Side-chain edits in a minibinder against a transglutaminase-like protein

The target was a transglutaminase-like domain-containing protein from Enterobacterales, and the sequence used may represent just one domain of it.

Target sequence: MKNLINDVATEARALLNGILADCDTDDTTGTCLFASLLLARLAHSKGLLAVIRGGDGKADGGLFTIHGGYGHYWCEISINDELHIVDISADQFGFEGVIVKSINEAEGWPRYIPGNQDVVNAGVEELFNHGY

The site was mostly helical and largely hydrophobic. One stretch of the target supplied Leu15, Gly18, Ile19, Leu20 and Cys23, with the acidic Asp22 among them. Another supplied Thr31, Phe34, Leu37, Leu38, Arg41 and Leu42. Near the C-terminus, the site continued over Phe128 to a loop carrying His130 and Tyr132.

The binder was a helical design of 76 residues.

Starting sequence: MRFILRAIREADAEVALVLLITFLEGFSPSVRSLKRLYKAAKEMYKKTGDPEYKEMIEIIEAYVKAKGLEEEFYNN

Here is the predicted structure of the unmutated complex.
Amino acid sequence: MKNLINDVATEARALLNGILADCDTDDTTGTCLFASLLLARLAHSKGLLAVIRGGDGKADGGLFTIHGGYGHYWCEISINDELHIVDISADQFGFEGVIVKSINEAEGWPRYIPGNQDVVNAGVEELFNHGY
Amino acid sequence: MRFILRAIREADAEVALVLLITFLEGFSPSVRSLKRLYKAAKEMYKKTGDPEYKEMIEIIEAYVKAKGLEEEFYNN
């Protein structure tokens, strides 16, 4: 069960790496919303419930380290009513490239605090509005 | 370009759509590359009828317009 979430996260990261390699980079800086959307879509294709979370790293949630808060996006993925924090782009902050944390075991760094979901959902919608 | 073209042709259409959006947002592909992506999306829409491929076509057209590339992109 936890193996399935790890497998989905690993597969999603491989897809992200494939796109980055097409552009001759391995740097995930600036990709966190796209990464989270990719992860959520892949999770849904496997029959898992996934929700994109995010925050600004200030007063409205985010990813927090001992050095401060950062604007970031990630997923919450559930199996059998157990929520997992799943992040495939935290290496931009110096962490592992694939993080899977049970919400019940979320001690240590980084810490994930969900911000206003309406703001997150609007950001996702903007990806599809062709805002080049 | 090999990965994104393969993804359009072989991956789940919803996943391929997100990969295309990621590619266009993160990079400045040449008109030649855009033409290849456009052709692949059109072929997959014709083959499958899946609405995600239609959305890919529309996204590429919007990108071309936003970047002012219409003359070169639509000129055969």
């Amino acid at each position: 069960m936890k193996n399935l979430i790890n497998d989905v996260a690993t597969e999603a990261r491989a897809l992200l790496n494939g796109i980055l390699a097409d552009c001759d980079t391995d740097d995930t800086t600036g990709t966190c919303l796209f990464a989270s959307l990719l992860l959520a879509r892949l999770a849904h294709s496997k029959g898992l419930l996934a929700v994109i979370r995010g925050g600004d790293g200030k007063a409205d949630g985010g990813l927090f380290t001992i050095h401060g808060g950062y604007g970031h996006y990630w997923c919450e993925i559930s199996i059998n009513d157990e929520l997992h924090i799943v992040d495939i782009s935290a290496d931009q902050f110096g962490f592992e490239g694939v993080i899977v944390k049970s919400i019940n075991e979320a001690e240590g760094w980084p810490r994930y605090i969900p911000g206003n979901q309406d703001v997150v959902n609007a950001g996702v919608e903007e990806l599809f509005n062709h805002g080049y | 370009m090999r990965f994104i073209l393969r993804a359009i042709r072989e991956a789940d259409a919803e996943v391929a759509l997100v990969l295309l959006i990621t590619f266009l947002e993160g990079f400045s592909p040449s008109v030649r590359s855009l033409k290849r992506l456009y052709k692949a999306a059109k072929e997959m829409y014709k083959k499958t009828g899946d609405p995600e491929y239609k959305e890919m076509i529309e996204i590429i057209e919007a990108y071309v317009k936003a970047k002012g590339l219409e003359e070169e992109f639509y000129n055969n």

Its helix 1 lay against target Ile19 and Asp22, helix 2 ran across the hydrophobic middle of the site, and helix 4 reached target Tyr132. Each variant was made from the running best and compared with it. All structures and binding effects described here were computed, and none was measured.

F27H changed a binder loop residue just after helix 2, where Phe27 rested against target Cys23. The edit was computed to be favorable and entered the running best. His27 kept the Cys23 contact. Elsewhere, binder Met1 gained a backbone hydrogen bond to target Asp22, binder Phe23 reached target Ile19, and binder Glu25 formed a hydrogen bond to target His130. The smaller, more polar ring may have let the surrounding interface settle more closely.

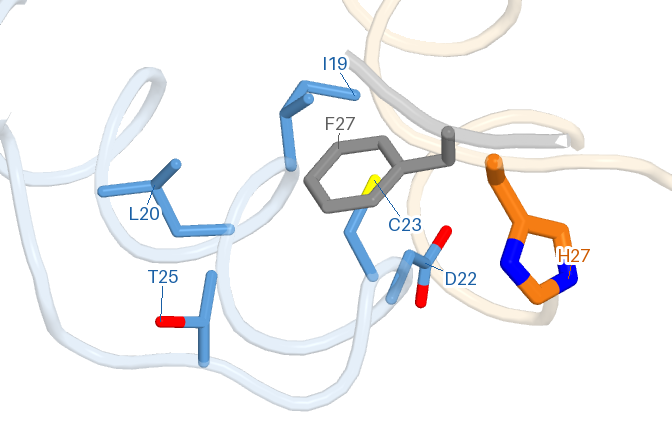
F27H is shown with the old side chain in gray, the new one in orange, and target residues including Ile19, Asp22 and Cys23 in blue. Each close-up shows one of several predicted models, with close polar atoms joined by dashes; the discussion ignores those that don't recur across predictions.

L19F put an aromatic ring on helix 2, where binder Leu19 nestled among target Leu15, Ile19 and Leu38. The variant was far inferior by the score, and Leu19 stayed. No reliable bound structure emerged, so there were no new contacts to inspect. Both residues are hydrophobic, which suggested a problem of shape: a space that suited leucine probably could not take a larger, rigid ring.

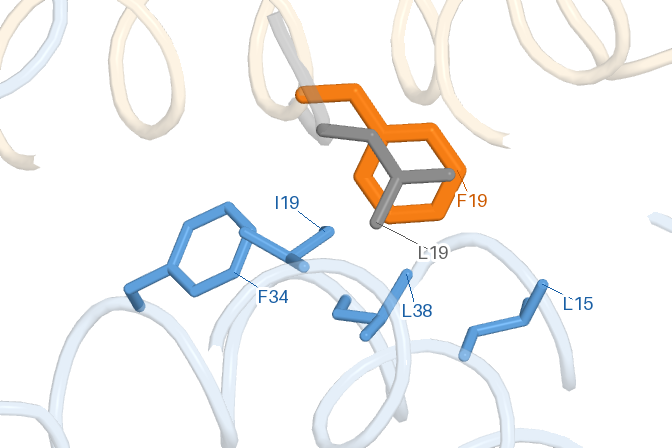
L19F is shown with target Leu15, Ile19, Phe34 and Leu38.

In helix 1, F3S replaced a phenylalanine that covered target Leu15, Gly18 and Ile19 and made a backbone hydrogen bond to target Asp22. This was expected to hurt binding greatly and was not kept. The binder could no longer be placed with confidence. A glycine leaves a shallow hollow on a helix where a ring can lie, and a small polar serine would probably leave that patch uncovered.

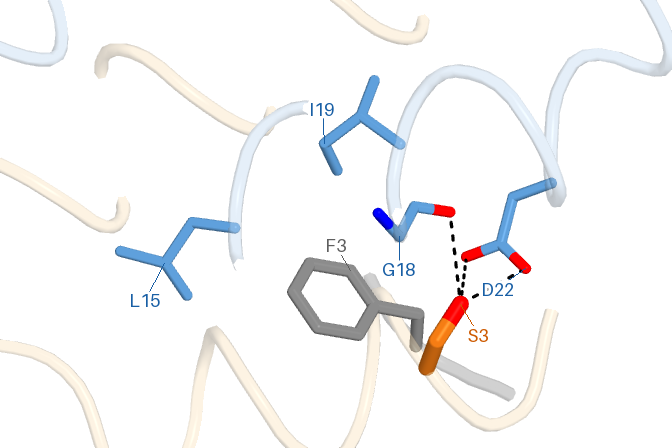
F3S appears beside target Leu15, Gly18, Ile19 and Asp22.

V18S altered binder Val18, a helix 2 residue in contact with target Leu37 and Leu38. It was computed to be strongly unfavorable, so the valine remained. The bound arrangement was too uncertain to interpret. A likely cost was the exchange of nonpolar packing for a hydroxyl, which leucine side chains cannot compensate for the water it loses on burial.

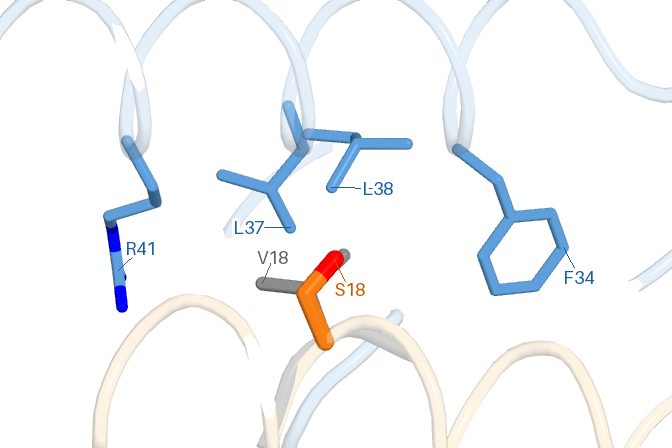
The V18S variant is overlaid on the earlier design's pose, with target Phe34, Leu37, Leu38 and Arg41.

F3I substituted a branched aliphatic side chain for the binder ring lying over target Leu15, Gly18 and Ile19. By the score it was far inferior, and Phe3 was retained. The prediction gave no dependable complex. Taken with F3S, this suggested that hydrophobicity alone was insufficient here, and that the reach and flat face of the ring mattered.

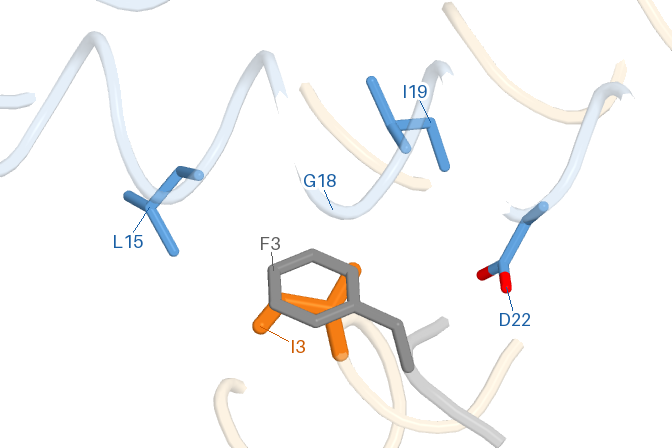
F3I is drawn with target Leu15, Gly18, Ile19 and Asp22.

L24S changed a helix 2 leucine that only grazed target Tyr132. The edit was expected to hurt substantially and was dropped. No trustworthy binding geometry was found, and the faint original contact did not explain so large an effect. Binder Leu24 may have supported the packing of the binder's own helices.

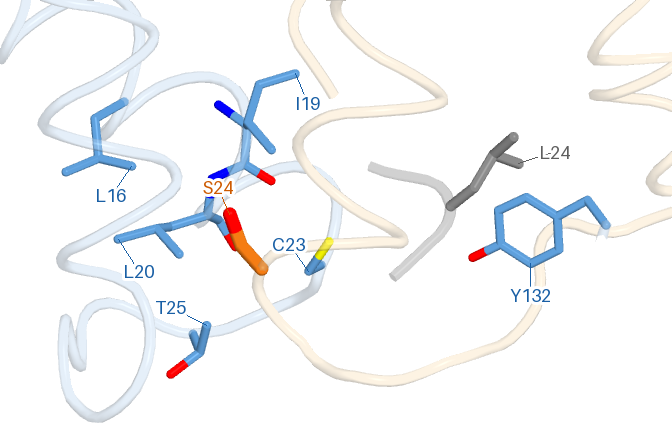
The L24S variant is laid onto the earlier design's pose, with target residues including Ile19, Leu20, Cys23 and Tyr132.

On helix 4, A62N introduced an amide where binder Ala62 touched target Tyr132. The computed effect was about neutral, leaving the running best unchanged. Asn62 still lay against that tyrosine and added a hydrogen bond to its backbone, while binder Phe23 lost contact with target Ile19. The gain and loss may have offset each other, or the new bond may have been worth little more than one to water.

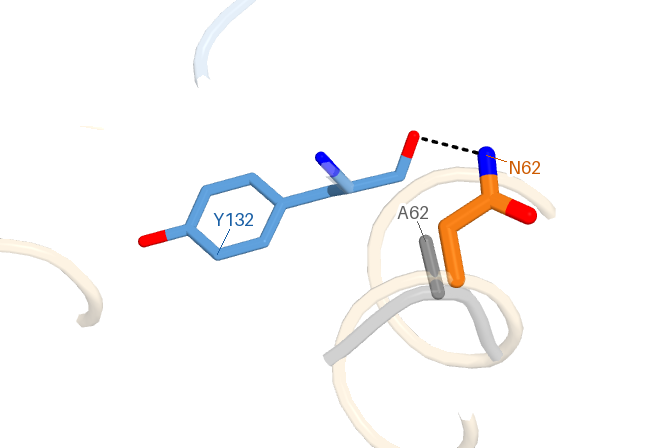
A62N is shown next to target Tyr132.

G26M added a side chain at the end of helix 2, where binder Gly26 made only marginal contact with target Cys23. This variant was far superior by the score and became the running best. Met26 reached target Leu20 and Thr31, although binder Val15 lost a contact with target Arg41 and binder Glu25 lost its hydrogen bond to target His130. The flexible nonpolar chain probably filled unused space, and replacing glycine may also have steadied the helix.

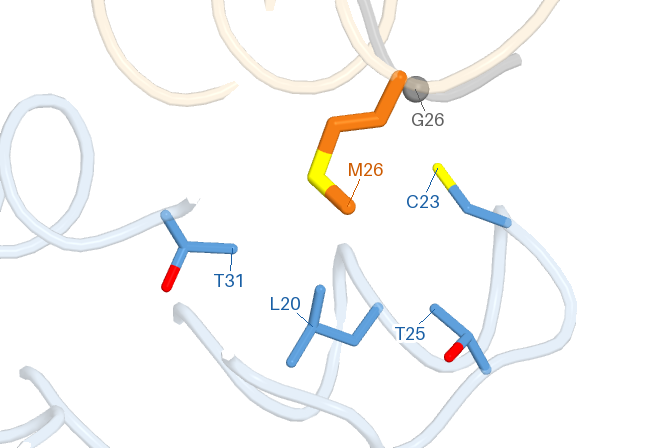
G26M appears with target Leu20, Cys23, Thr25 and Thr31.

I4E placed an acid in helix 1, where binder Ile4 leaned on target Ile19 and made a backbone hydrogen bond to target Asp22. It was computed to be highly unfavorable and was discarded. Glu4 made neither interaction and instead sat against Asp22, bringing like charges together. Binder Leu19 also lost target Leu15, and binder Phe23 lost target Asp22 and Cys23. Repulsion and poorer packing apparently outweighed a new hydrogen bond from binder Glu14 to the backbone of target Ser45.

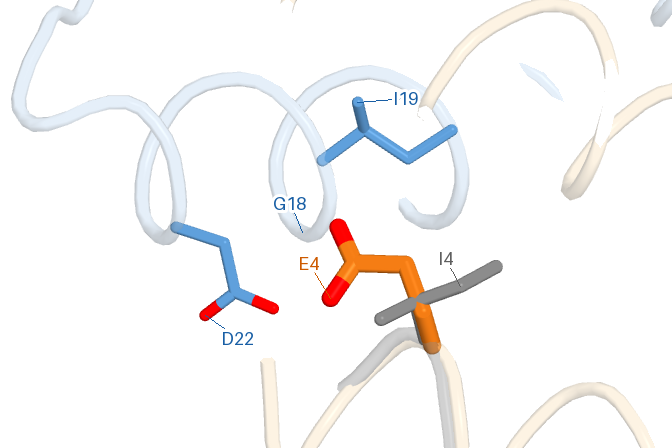
I4E is drawn beside target Gly18, Ile19 and Asp22.

E25H exchanged the helix 2 glutamate lying against target Phe34 for histidine. The edit was expected to help, and it was carried forward. His25 contacted both Phe34 and Tyr132 of the target. A mostly neutral ring plausibly suited these aromatic neighbors better than a carboxylate, which is costly to shield from water.

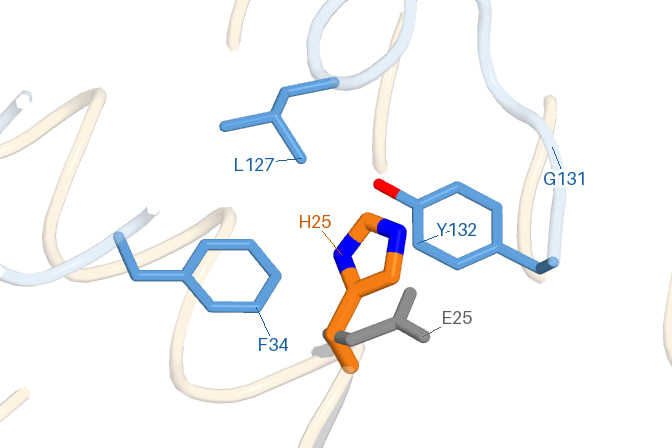
E25H is shown among target Phe34, Leu127, Gly131 and Tyr132.

I59D put a short acidic side chain on helix 4, in place of an isoleucine that touched target His130 and Tyr132. The result was superior by the score, and Asp59 joined the running best. It formed hydrogen bonds to both target residues while staying packed against Tyr132. Meanwhile, binder Met26 gained contact with target Phe34 and binder Ile21 lost it. Histidine and tyrosine can both donate hydrogen bonds, so the carboxylate probably found partners that isoleucine could not use.

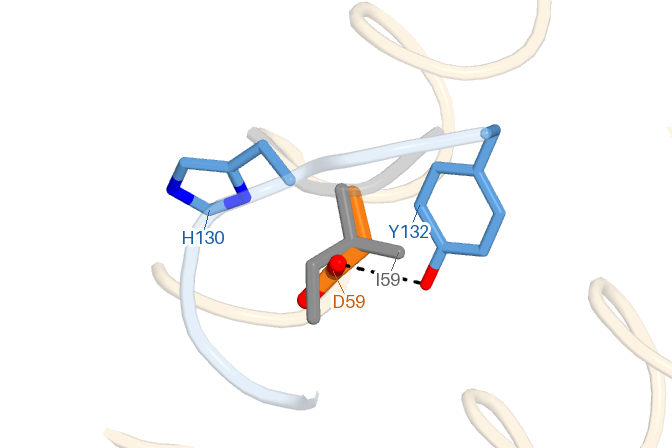
I59D appears with target His130 and Tyr132.

R2T replaced a helix 1 arginine that just brushed target Asp22. The variant was about level by the score and was not adopted. Thr2 made a backbone hydrogen bond to Asp22. That target residue already had such bonds from neighboring binder residues, so another may have added little.

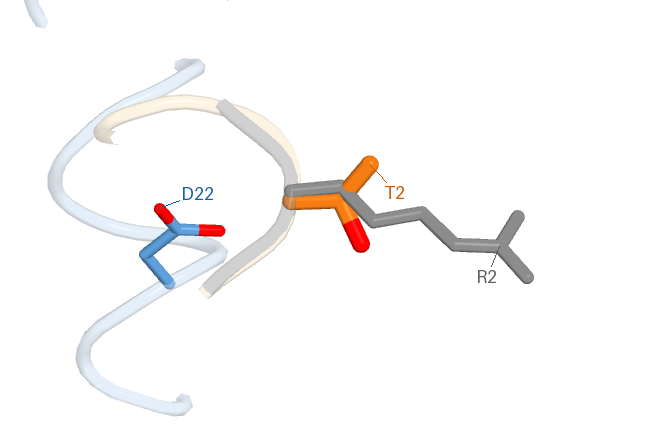
R2T is shown beside target Asp22.

E58L made a helix 4 position hydrophobic, where binder Glu58 had scarcely reached target His130. It was expected neither to help nor to hurt appreciably, and Glu58 stayed. Leu58 did make fuller contact with His130, but packing at what was probably an exposed rim seemed to count for little.

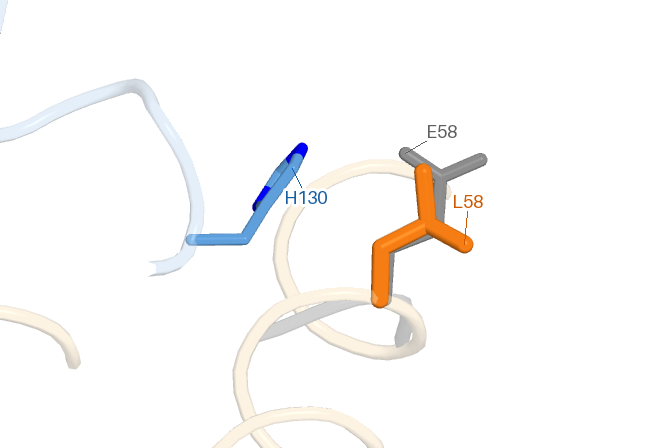
E58L is drawn with target His130.

F3Y added a hydroxyl to the binder ring covering target Leu15, Gly18 and Ile19. This was computed to be unfavorable, and the running best kept phenylalanine. Tyr3 preserved the same packing partners and the backbone hydrogen bond to target Asp22, so the contacts did not explain the decline. The hydroxyl may have been awkward to accommodate on a nonpolar patch. The penalty was milder than those for serine and isoleucine, consistent with a preference for a ring, though those edits were made in an earlier design.

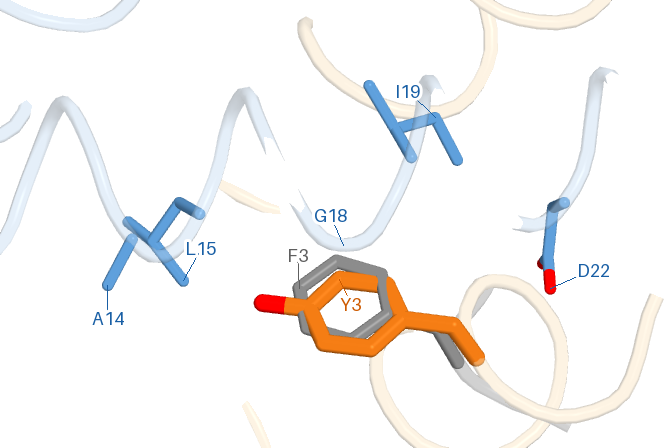
F3Y appears with target Ala14, Leu15, Gly18, Ile19 and Asp22.

L24A shortened binder Leu24, which in the running best now lay against target Tyr132. The variant proved far inferior by the score and was set aside. Its position on the target could not be modelled reliably. Because alanine is nonpolar and favors helices, the likeliest problem shared with L24S was lost bulk, whether against the target or within the binder.

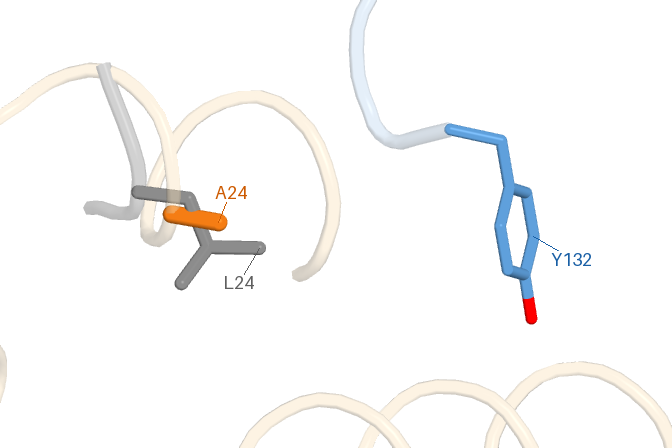
L24A is shown with target Tyr132.

E58D kept the charge but shortened the helix 4 side chain that skimmed target His130. The computed outcome was essentially unchanged, and the edit was not taken up. Asp58 made similarly slight contact. Together with E58L, this suggested that neither charge nor length mattered much at this position.

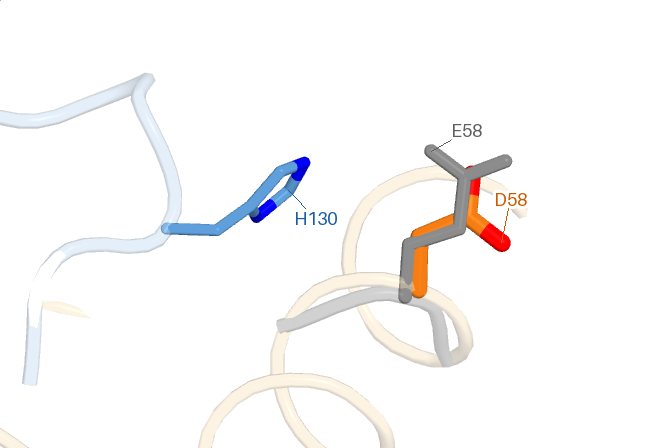
E58D is drawn next to target His130.

The best design overall carried F27H, G26M, E25H and I59D. It was far superior to the start by the score, and its interface was predicted with confidence.

Final sequence: MRFILRAIREADAEVALVLLITFLHMHSPSVRSLKRLYKAAKEMYKKTGDPEYKEMIEDIEAYVKAKGLEEEFYNN

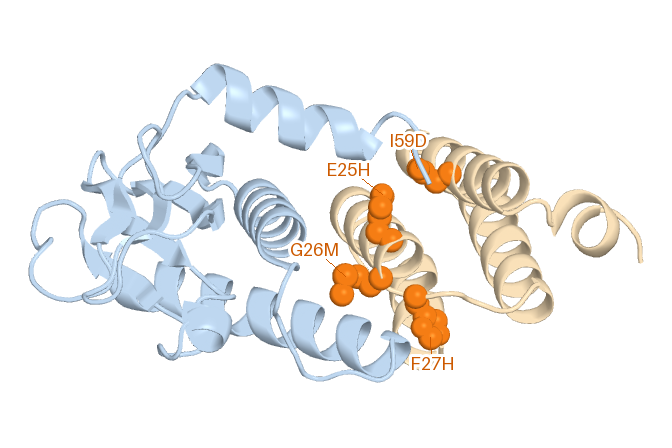
The whole final complex is shown with the target in pale blue, the binder in pale orange, and side chains that differ from the start as orange spheres.

For this target, the predictions favored a closely fitted hydrophobic center. On the binder, that meant phenylalanine at position 3 over target Gly18, isoleucine at 4 against target Ile19, and aliphatic residues at 18 and 19 against the patch around target Leu38. They also favored the bulk of leucine at 24, despite its modest contact. The largest predicted gain came from methionine at 26, which in the final design lay against target Thr31 and Phe34.

Around that center, the predictions preferred polar binder residues with suitable partners: histidine at 25 against target Phe34 and Tyr132, histidine at 27 beside target Cys23, and aspartate at 59 hydrogen bonding to target His130 and Tyr132. Binder positions 2, 58 and 62 were indifferent to the edits tried, even when a contact was added. The predictions argued against an acid at binder position 4 near target Asp22, a bulky ring at 19, serine at 18, small residues at 24, and either removing the ring at 3 or adding a hydroxyl to it.